The target was the B30.2/SPRY domain of the human E3 ubiquitin-protein ligase RNF135. Its binding site consisted mostly of loops, with a few strand residues, and mixed aromatic side chains with small polar and charged ones.

Target sequence: PDQSHPALRRASRFAQWAIHPTFNLKSLSCSLEVSKDSRTVTVSHRPQPYRWSCERFSTSQVLCSQALSSGKHYWEVDTRNCSHWAVGVASWEMSRDQVLGRTMDSCCVEWKGTSQLSAWHMVKETVLGSDRPGVVGIWLNLEEGKLAFYSVDNQEKLLYECTISASSPLYPAFWLYGLHPGNYLIIKQVKV

Starting design, a helical minibinder of 63 residues: MEREAQRLFQETARRILRRAERTGDEEDADRIQWDAMRLQHEIIVYGSERAFRKLERLYRRLR

The predicted pose of the binder on its target:
Amino acid sequence: PDQSHPALRRASRFAQWAIHPTFNLKSLSCSLEVSKDSRTVTVSHRPQPYRWSCERFSTSQVLCSQALSSGKHYWEVDTRNCSHWAVGVASWEMSRDQVLGRTMDSCCVEWKGTSQLSAWHMVKETVLGSDRPGVVGIWLNLEEGKLAFYSVDNQEKLLYECTISASSPLYPAFWLYGLHPGNYLIIKQVKV
Amino acid sequence: MEREAQRLFQETARRILRRAERTGDEEDADRIQWDAMRLQHEIIVYGSERAFRKLERLYRRLR
């Protein structure tokens, strides 16, 4: 008999398309630090002395290095330890002085820290409710032009889906605007 | 207020970048950017009018 442990999750139906993106240090804000294995991004206690570059975000954001231009891709983000966040996709050309979800070339799900989960697509907010996901799964099907977000704590629950049209590669993207030092997001290993 | 705050932050960030490019003083620019980002946080998360006015003053001081 199969009894699921509450802390264990079943493999995602998207597991065969799992990717494990890594944070792109050239885009990394000086308010953030990335772990050695490039799977955890954390709000710093102080400004980091990274070299200035036009590619570096002015606020607490980072892109991954994975350029997604075709095919089907799935990744998961553990959001349990970040009080205010957004996760999603953006073009590399996203303005470094704007924020994820508030540009035409980005799309995300956002936890506002006050019992509000929202999606942002085409610079339009859709309020999704008050349930905070612990782990967000992101499904990107560029063959069908579909982007979807799931809560994957116990069972996969669809949070938001939209039609996207990408004229350039999309990159996994993160905004940590809960700026208490030690807030962090983790790119999870997807169970196969 | 969020839309106005984001626009103000965007323009402030652009001024900080241009200042860093002109002066080469990247540590000073990092400190200013850190302060601006935290003001934006207070505006977005708490609706702070005081933080908004502080960001406006910072913007005006950066030329």
């Amino acid at each position: 008999p199969d009894q699921s442990h509450p802390a264990l999750r079943r493999a995602s139906r998207f597991a065969q398309w799992a990717i494990h993106p890594t944070f792109n240090l050239k885009s990394l804000s000086c308010s953030l630090e990335v772990s050695k294995d490039s799977r955890t991004v954390t709000v710093s206690h102080r400004p980091q002395p990274y070299r200035w570059s036009c590619e570096r975000f002015s606020t607490s954001q980072v892109l991954c290095s994975q350029a997604l231009s075709s095919g089907k891709h799935y990744w998961e983000v553990d959001t349990r330890n970040c009080s205010h966040w957004a996760v999603g996709v953006a073009s590399w050309e996203m303005s470094r002085d704007q924020v994820l979800g508030r540009t035409m070339d980005s799309c995300c799900v956002e936890w506002k820290g006050t019992s509000q989960l929202s999606a942002w697509h085409m610079v339009k907010e859709t309020v999704l409710g008050s349930d905070r996901p612990g782990v967000v799964g992101i499904w990107l099907n560029l063959e069908e032009g579909k982007l979807a977000f799931y809560s994957v704590d116990n069972q996969e629950k669809l949070l938001y889906e939209c039609t996207i049209s990408a004229s350039s590669p999309l990159y996994p993207a993160f905004w940590l605007y809960g700026l208490h030092p030690g807030n962090y997001l983790i790119i999870k290993q997807v169970k196969v | 207020m969020e839309r106005e705050a984001q626009r103000l932050f965007q323009e402030t960030a652009r001024r900080i970048l241009r200042r860093a490019e002109r002066t080469g003083d990247e540590e000073d620019a990092d400190r200013i950017q850190w302060d601006a980002m935290r003001l934006q946080h207070e505006i977005i998360v708490y609706g702070s009018e005081r933080a908004f006015r502080k960001l406006e003053r910072l913007y005006r001081r950066l030329r």

Every structure and every verdict on binding here came from computation, not from experiment.

## Trial 1: Q10N + H41L

Q10N + H41L ranked far worse than the starting design and was dropped. In the binder, Gln10 on helix 1 had hydrogen-bonded to target Asp97, and His41 on helix 2 to the backbone of target Tyr177. The variant could not be placed reliably on the target. Disturbing a polar contact on each helix may have been responsible, but the two effects could not be separated here.

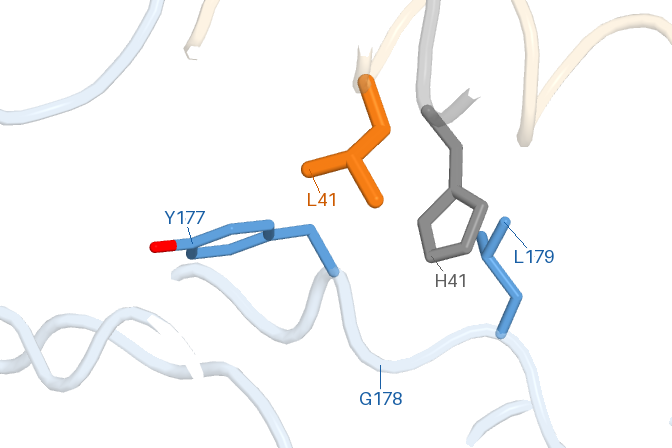
H41L beside target Tyr177, Gly178 and Leu179, with the old side chain gray, the new one orange and the target residues blue. These views use one predicted model apiece and draw its polar contacts as dashes; the text goes by what most predictions agree on, which may be fewer bonds.

## Trial 2: M37A

Predicted binding was reduced by M37A, so the starting design stayed in place. Met37, on binder helix 2, had rested against target Ser31, Thr59 and Ser60, whereas alanine only grazed Thr59 and Leu179. Binder Gln33 and Arg38 also lost hydrogen bonds to the target backbone. The long, flexible methionine probably filled space that a methyl group could not.

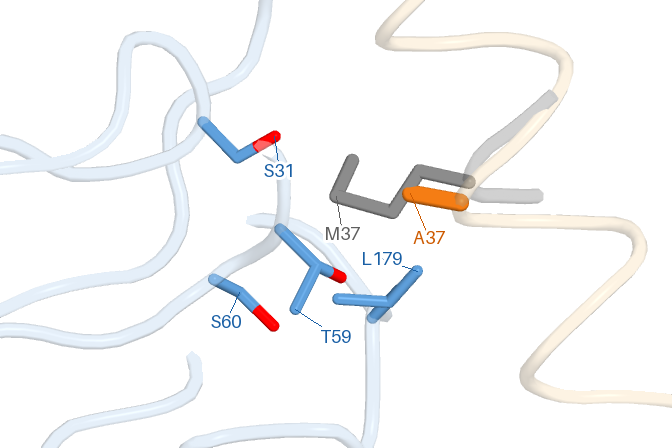
M37A with target Ser31, Thr59, Ser60 and Leu179.

## Trial 3: W34Y

Computed binding went down sharply with W34Y, which was not kept. Trp34 on binder helix 2 had lain against target Ser31, His45, Arg46 and Pro47, and with tyrosine no dependable binding mode emerged. An aromatic ring alone was apparently insufficient, suggesting that this patch needed the broader face of the indole.

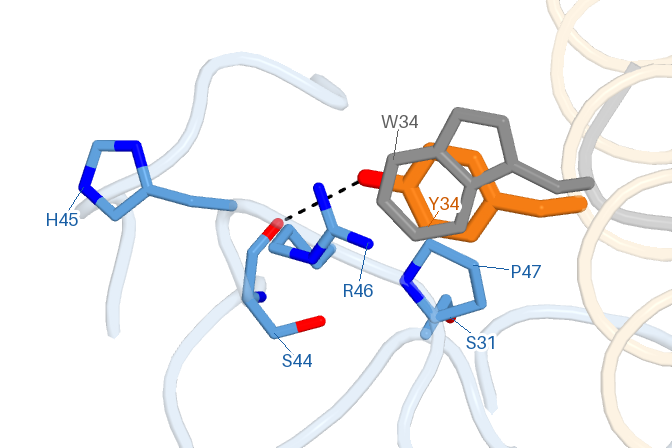
W34Y with target Ser31 and the loop from Ser44 to Pro47.

## Trial 4: L17A

L17A ranked better and became the best design so far. Leu17 on binder helix 1 had packed against target Trp52, which alanine hardly reached. The contacts did not explain the gain, although leucine may have crowded the large ring.

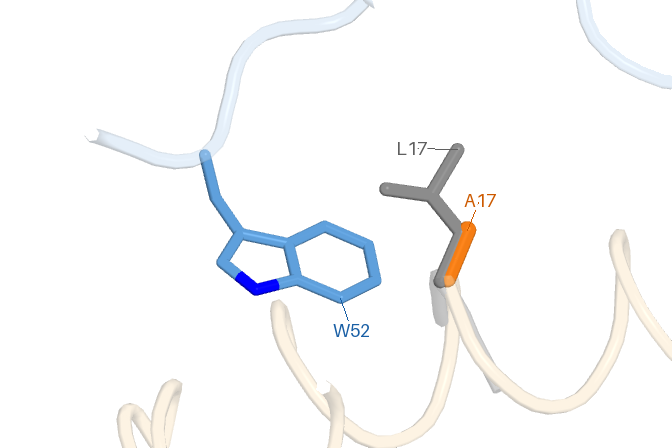
L17A next to target Trp52.

## Trial 5: D30Q + Q40L

Added to L17A, D30Q + Q40L was expected to enhance affinity, and both helix 2 substitutions were carried forward. Binder Asp30 had leaned on target Trp52. The longer, neutral glutamine kept that contact, reached target Cys30 and hydrogen-bonded to the backbone of target Tyr50. Binder Gln40 had hydrogen-bonded to target Thr59, which leucine merely brushed, and the salt bridge from binder Arg14 to target Asp97 was lost. The new glutamine contacts offered a plausible explanation, but neither substitution was tested alone.

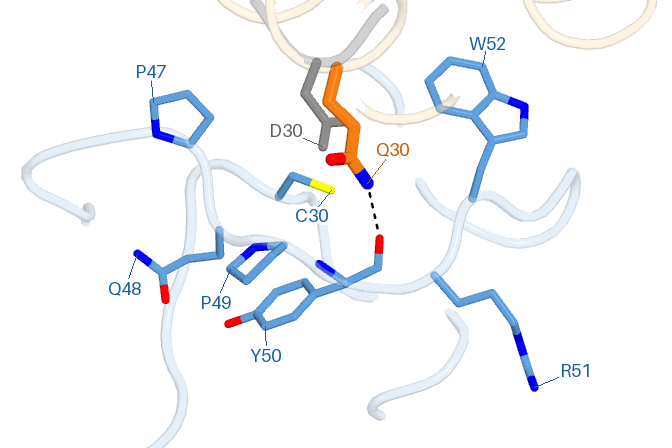
D30Q with target Cys30 and the loop from Pro47 to Trp52.

## Trial 6: I44T

With I44T, predicted binding improved again, and the substitution was retained. Ile44 on binder helix 2 had touched target Trp175 and Tyr177. Threonine kept only Tyr177, while binder Arg38 gained packing against target Leu179. A smaller, more polar side chain may have let the helix settle more comfortably against this aromatic surface.

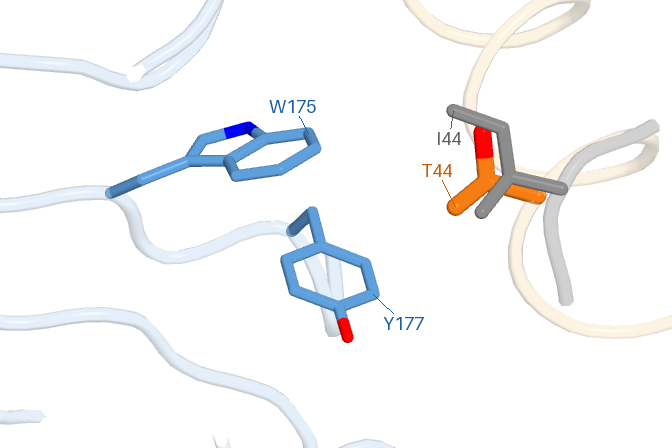
I44T beside target Trp175 and Tyr177.

## Trial 7: E42R

Computed binding went up with E42R, making this the best design so far. Glu42 on binder helix 2 had made no lasting contact, but arginine lay against target Leu179, as binder Val45 and Tyr46 now did too. Binder Met37 and Arg38 stopped packing there, and His41 exchanged its hydrogen bond to target Tyr177 for packing. No new salt bridge appeared, so the benefit may have come from arginine's long aliphatic stem helping to cover the target leucine.

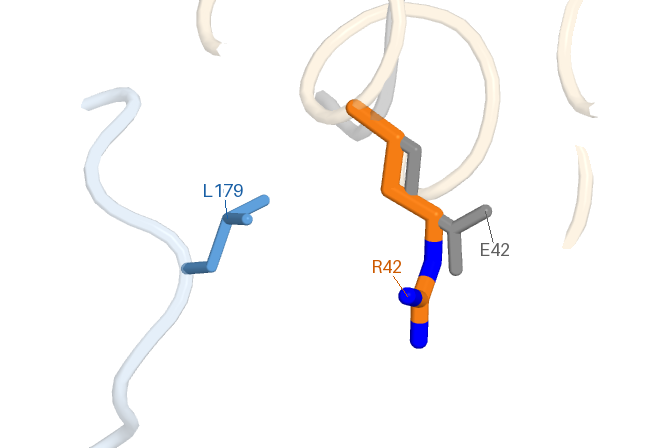
E42R next to target Leu179.

## Trial 8: H41D

H41D left predicted binding essentially unchanged and was not adopted. Where binder His41 had rested on target Tyr177, aspartate touched target Gly178 and Leu179 and hydrogen-bonded to their backbone, a natural role for a short carboxylate. Elsewhere, binder Ile16 lost its packing with target Trp52, and Glu26 lost its hydrogen bond to that residue's backbone. Gains and losses may have cancelled.

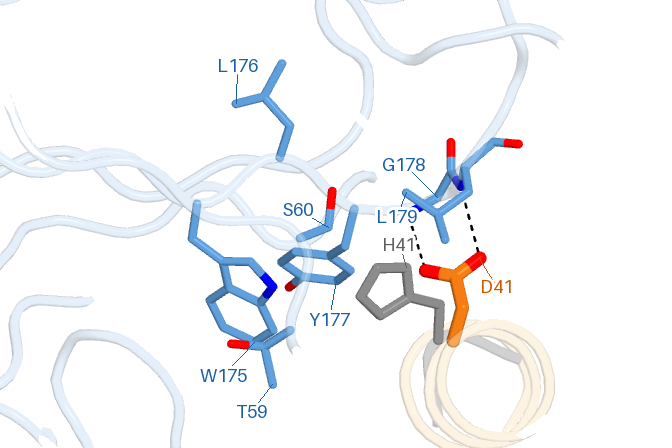
H41D with target Thr59, Ser60 and the stretch from Trp175 to Leu179.

## Trial 9: M37A

M37A, this time made on the design carrying E42R, again ranked worse and was discarded. Binder Met37 had spanned target Ser31, Thr59 and Ser60, but alanine held only Thr59. New contacts from binder Gln30, Trp34 and His41 did not compensate. A loss in two backgrounds strengthened the inference that this position needed reach.

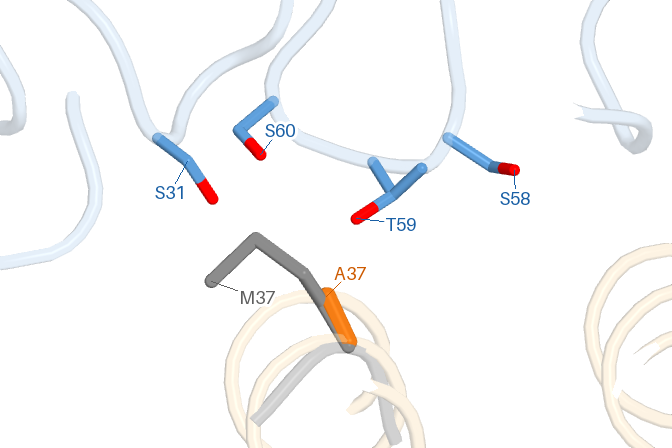
M37A among target Ser31, Ser58, Thr59 and Ser60.

## Trial 10: H41L

On its own, H41L ranked slightly worse, so histidine stayed. Leucine kept the contact with target Tyr177 and added Leu179, but binder Met37 came away from target Ser31 and Ser60, which may have outweighed the extra hydrophobic contact. The mild penalty hinted that Q10N had contributed to the large drop in trial 1, though the backgrounds differed.

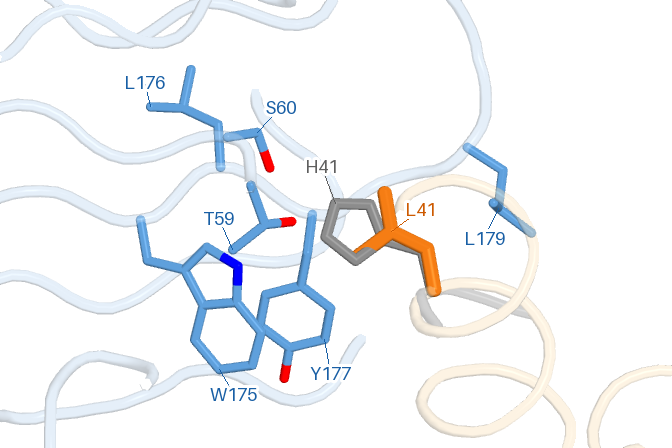
H41L with target Thr59, Ser60, Trp175, Leu176, Tyr177 and Leu179.

## Trial 11: Q10E

Q10E was expected to reduce affinity and was set aside. Binder Gln10 had sat against target Asp97 and Gln98. Glutamate gained a hydrogen bond to Gln98 but left Asp97, plausibly because the two carboxylates repelled each other. Binder Glu2 also came near the like-charged target Glu110, and binder Glu26 and Arg38 lost hydrogen bonds to the target backbone.

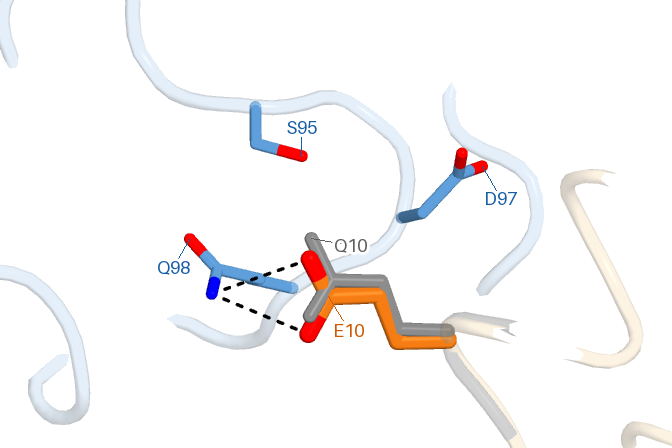
Q10E beside target Ser95, Asp97 and Gln98.

## Trial 12: A20V

Computed binding stayed about level with A20V, and alanine was retained. Both side chains at this helix 1 position contacted target Trp52. Binder Gln33 gained a hydrogen bond to target Ser58, while Arg38 lost its bond to the backbone of target Leu179. There seemed to be room for valine, but no reward for it.

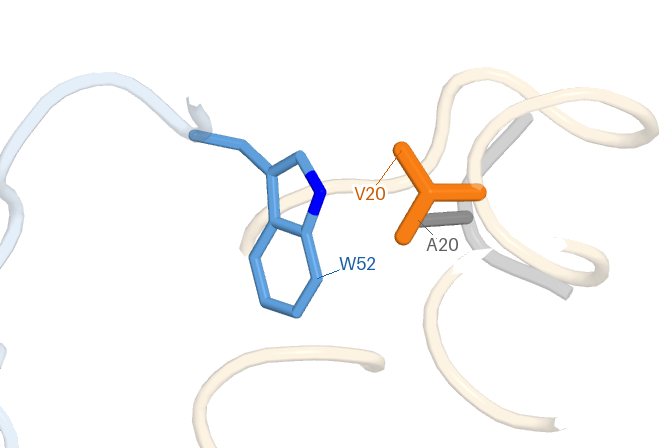
A20V next to target Trp52.

## Trial 13: H41W

Predicted binding fell with H41W, which was not carried forward. Binder His41 had contacted target Tyr177, whereas tryptophan lay along target Gly178, Leu179 and His180. Binder Tyr46 gained a hydrogen bond to that histidine, but binder Arg38 and Val45 lost contacts with target Leu179. The bulky ring may have disturbed its neighbours' fit around this loop.

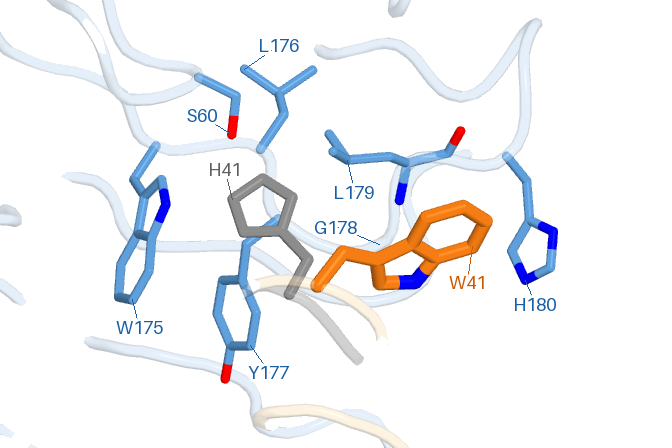
H41W with target Ser60 and the stretch from Trp175 to His180.

## Trial 14: Q10E + Q33F

Q10E + Q33F ranked far worse, leaving the best design so far unchanged. Binder Gln10 had touched target Asp97 and Gln98, and Gln33 on helix 2 had fitted against target Trp52 and Ser58. The modelled complex was too uncertain to assign new contacts. Because Q10E alone had cost less, phenylalanine probably added to the damage, perhaps by being too rigid and bulky for that space.

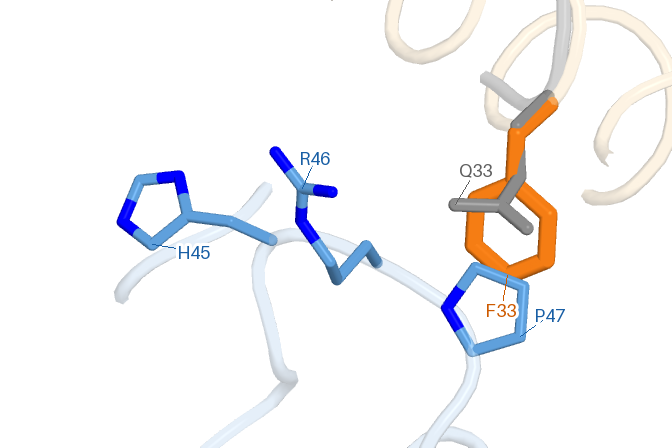
Q33F, with the old binder laid onto the new pose, near target His45, Arg46 and Pro47.

## Trial 15: W34N

W34N was expected to reduce affinity greatly and was rejected. Binder Trp34 had covered target Ser31, His45, Arg46 and Pro47, and the asparagine variant had no trustworthy placement. As with tyrosine, losing the large indole surface was the likely cause.

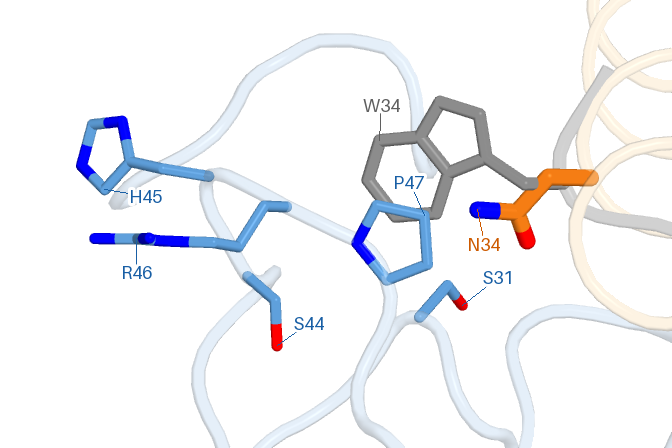
W34N with target Ser31, Ser44, His45, Arg46 and Pro47.

## The resulting design

The best design overall came from trial 7 and carried L17A + D30Q + Q40L + E42R + I44T. It ranked far better than the start, and its interface was predicted with confidence.

Final sequence: MEREAQRLFQETARRIARRAERTGDEEDAQRIQWDAMRLLHRITVYGSERAFRKLERLYRRLR

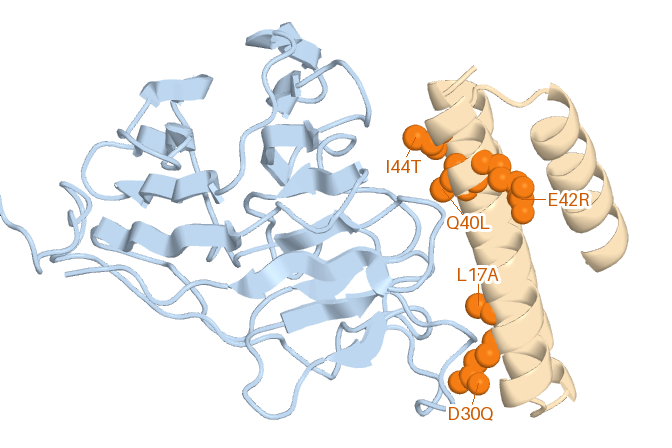
The whole final complex, with the target pale blue, the binder pale orange and the side chains that differ from the start as orange spheres.

## What the predictions favored

The predictions favored an interface anchored on binder helix 2, with tryptophan at position 34 against target His45 to Pro47 and a long side chain, methionine, at 37 across target Ser31, Thr59 and Ser60. Tyrosine or asparagine at 34 and alanine at 37 were substitutions to avoid. Neutral glutamine was preferred to glutamate at binder position 10, beside target Asp97, and glutamine remained the safer choice at 33, although phenylalanine was tried only in a pair.

Around target Trp52, small residues sufficed on binder helix 1: alanine outranked leucine at 17, and valine added nothing at 20. Glutamine at binder position 30, reaching the target backbone, was favored together with leucine at 40.

Near target Tyr177 and Leu179, the predictions preferred the smaller threonine at binder position 44 and the long arginine at 42. Binder position 41 was best served by a polar residue of modest size, histidine or aspartate, with leucine slightly disfavored and tryptophan more clearly so.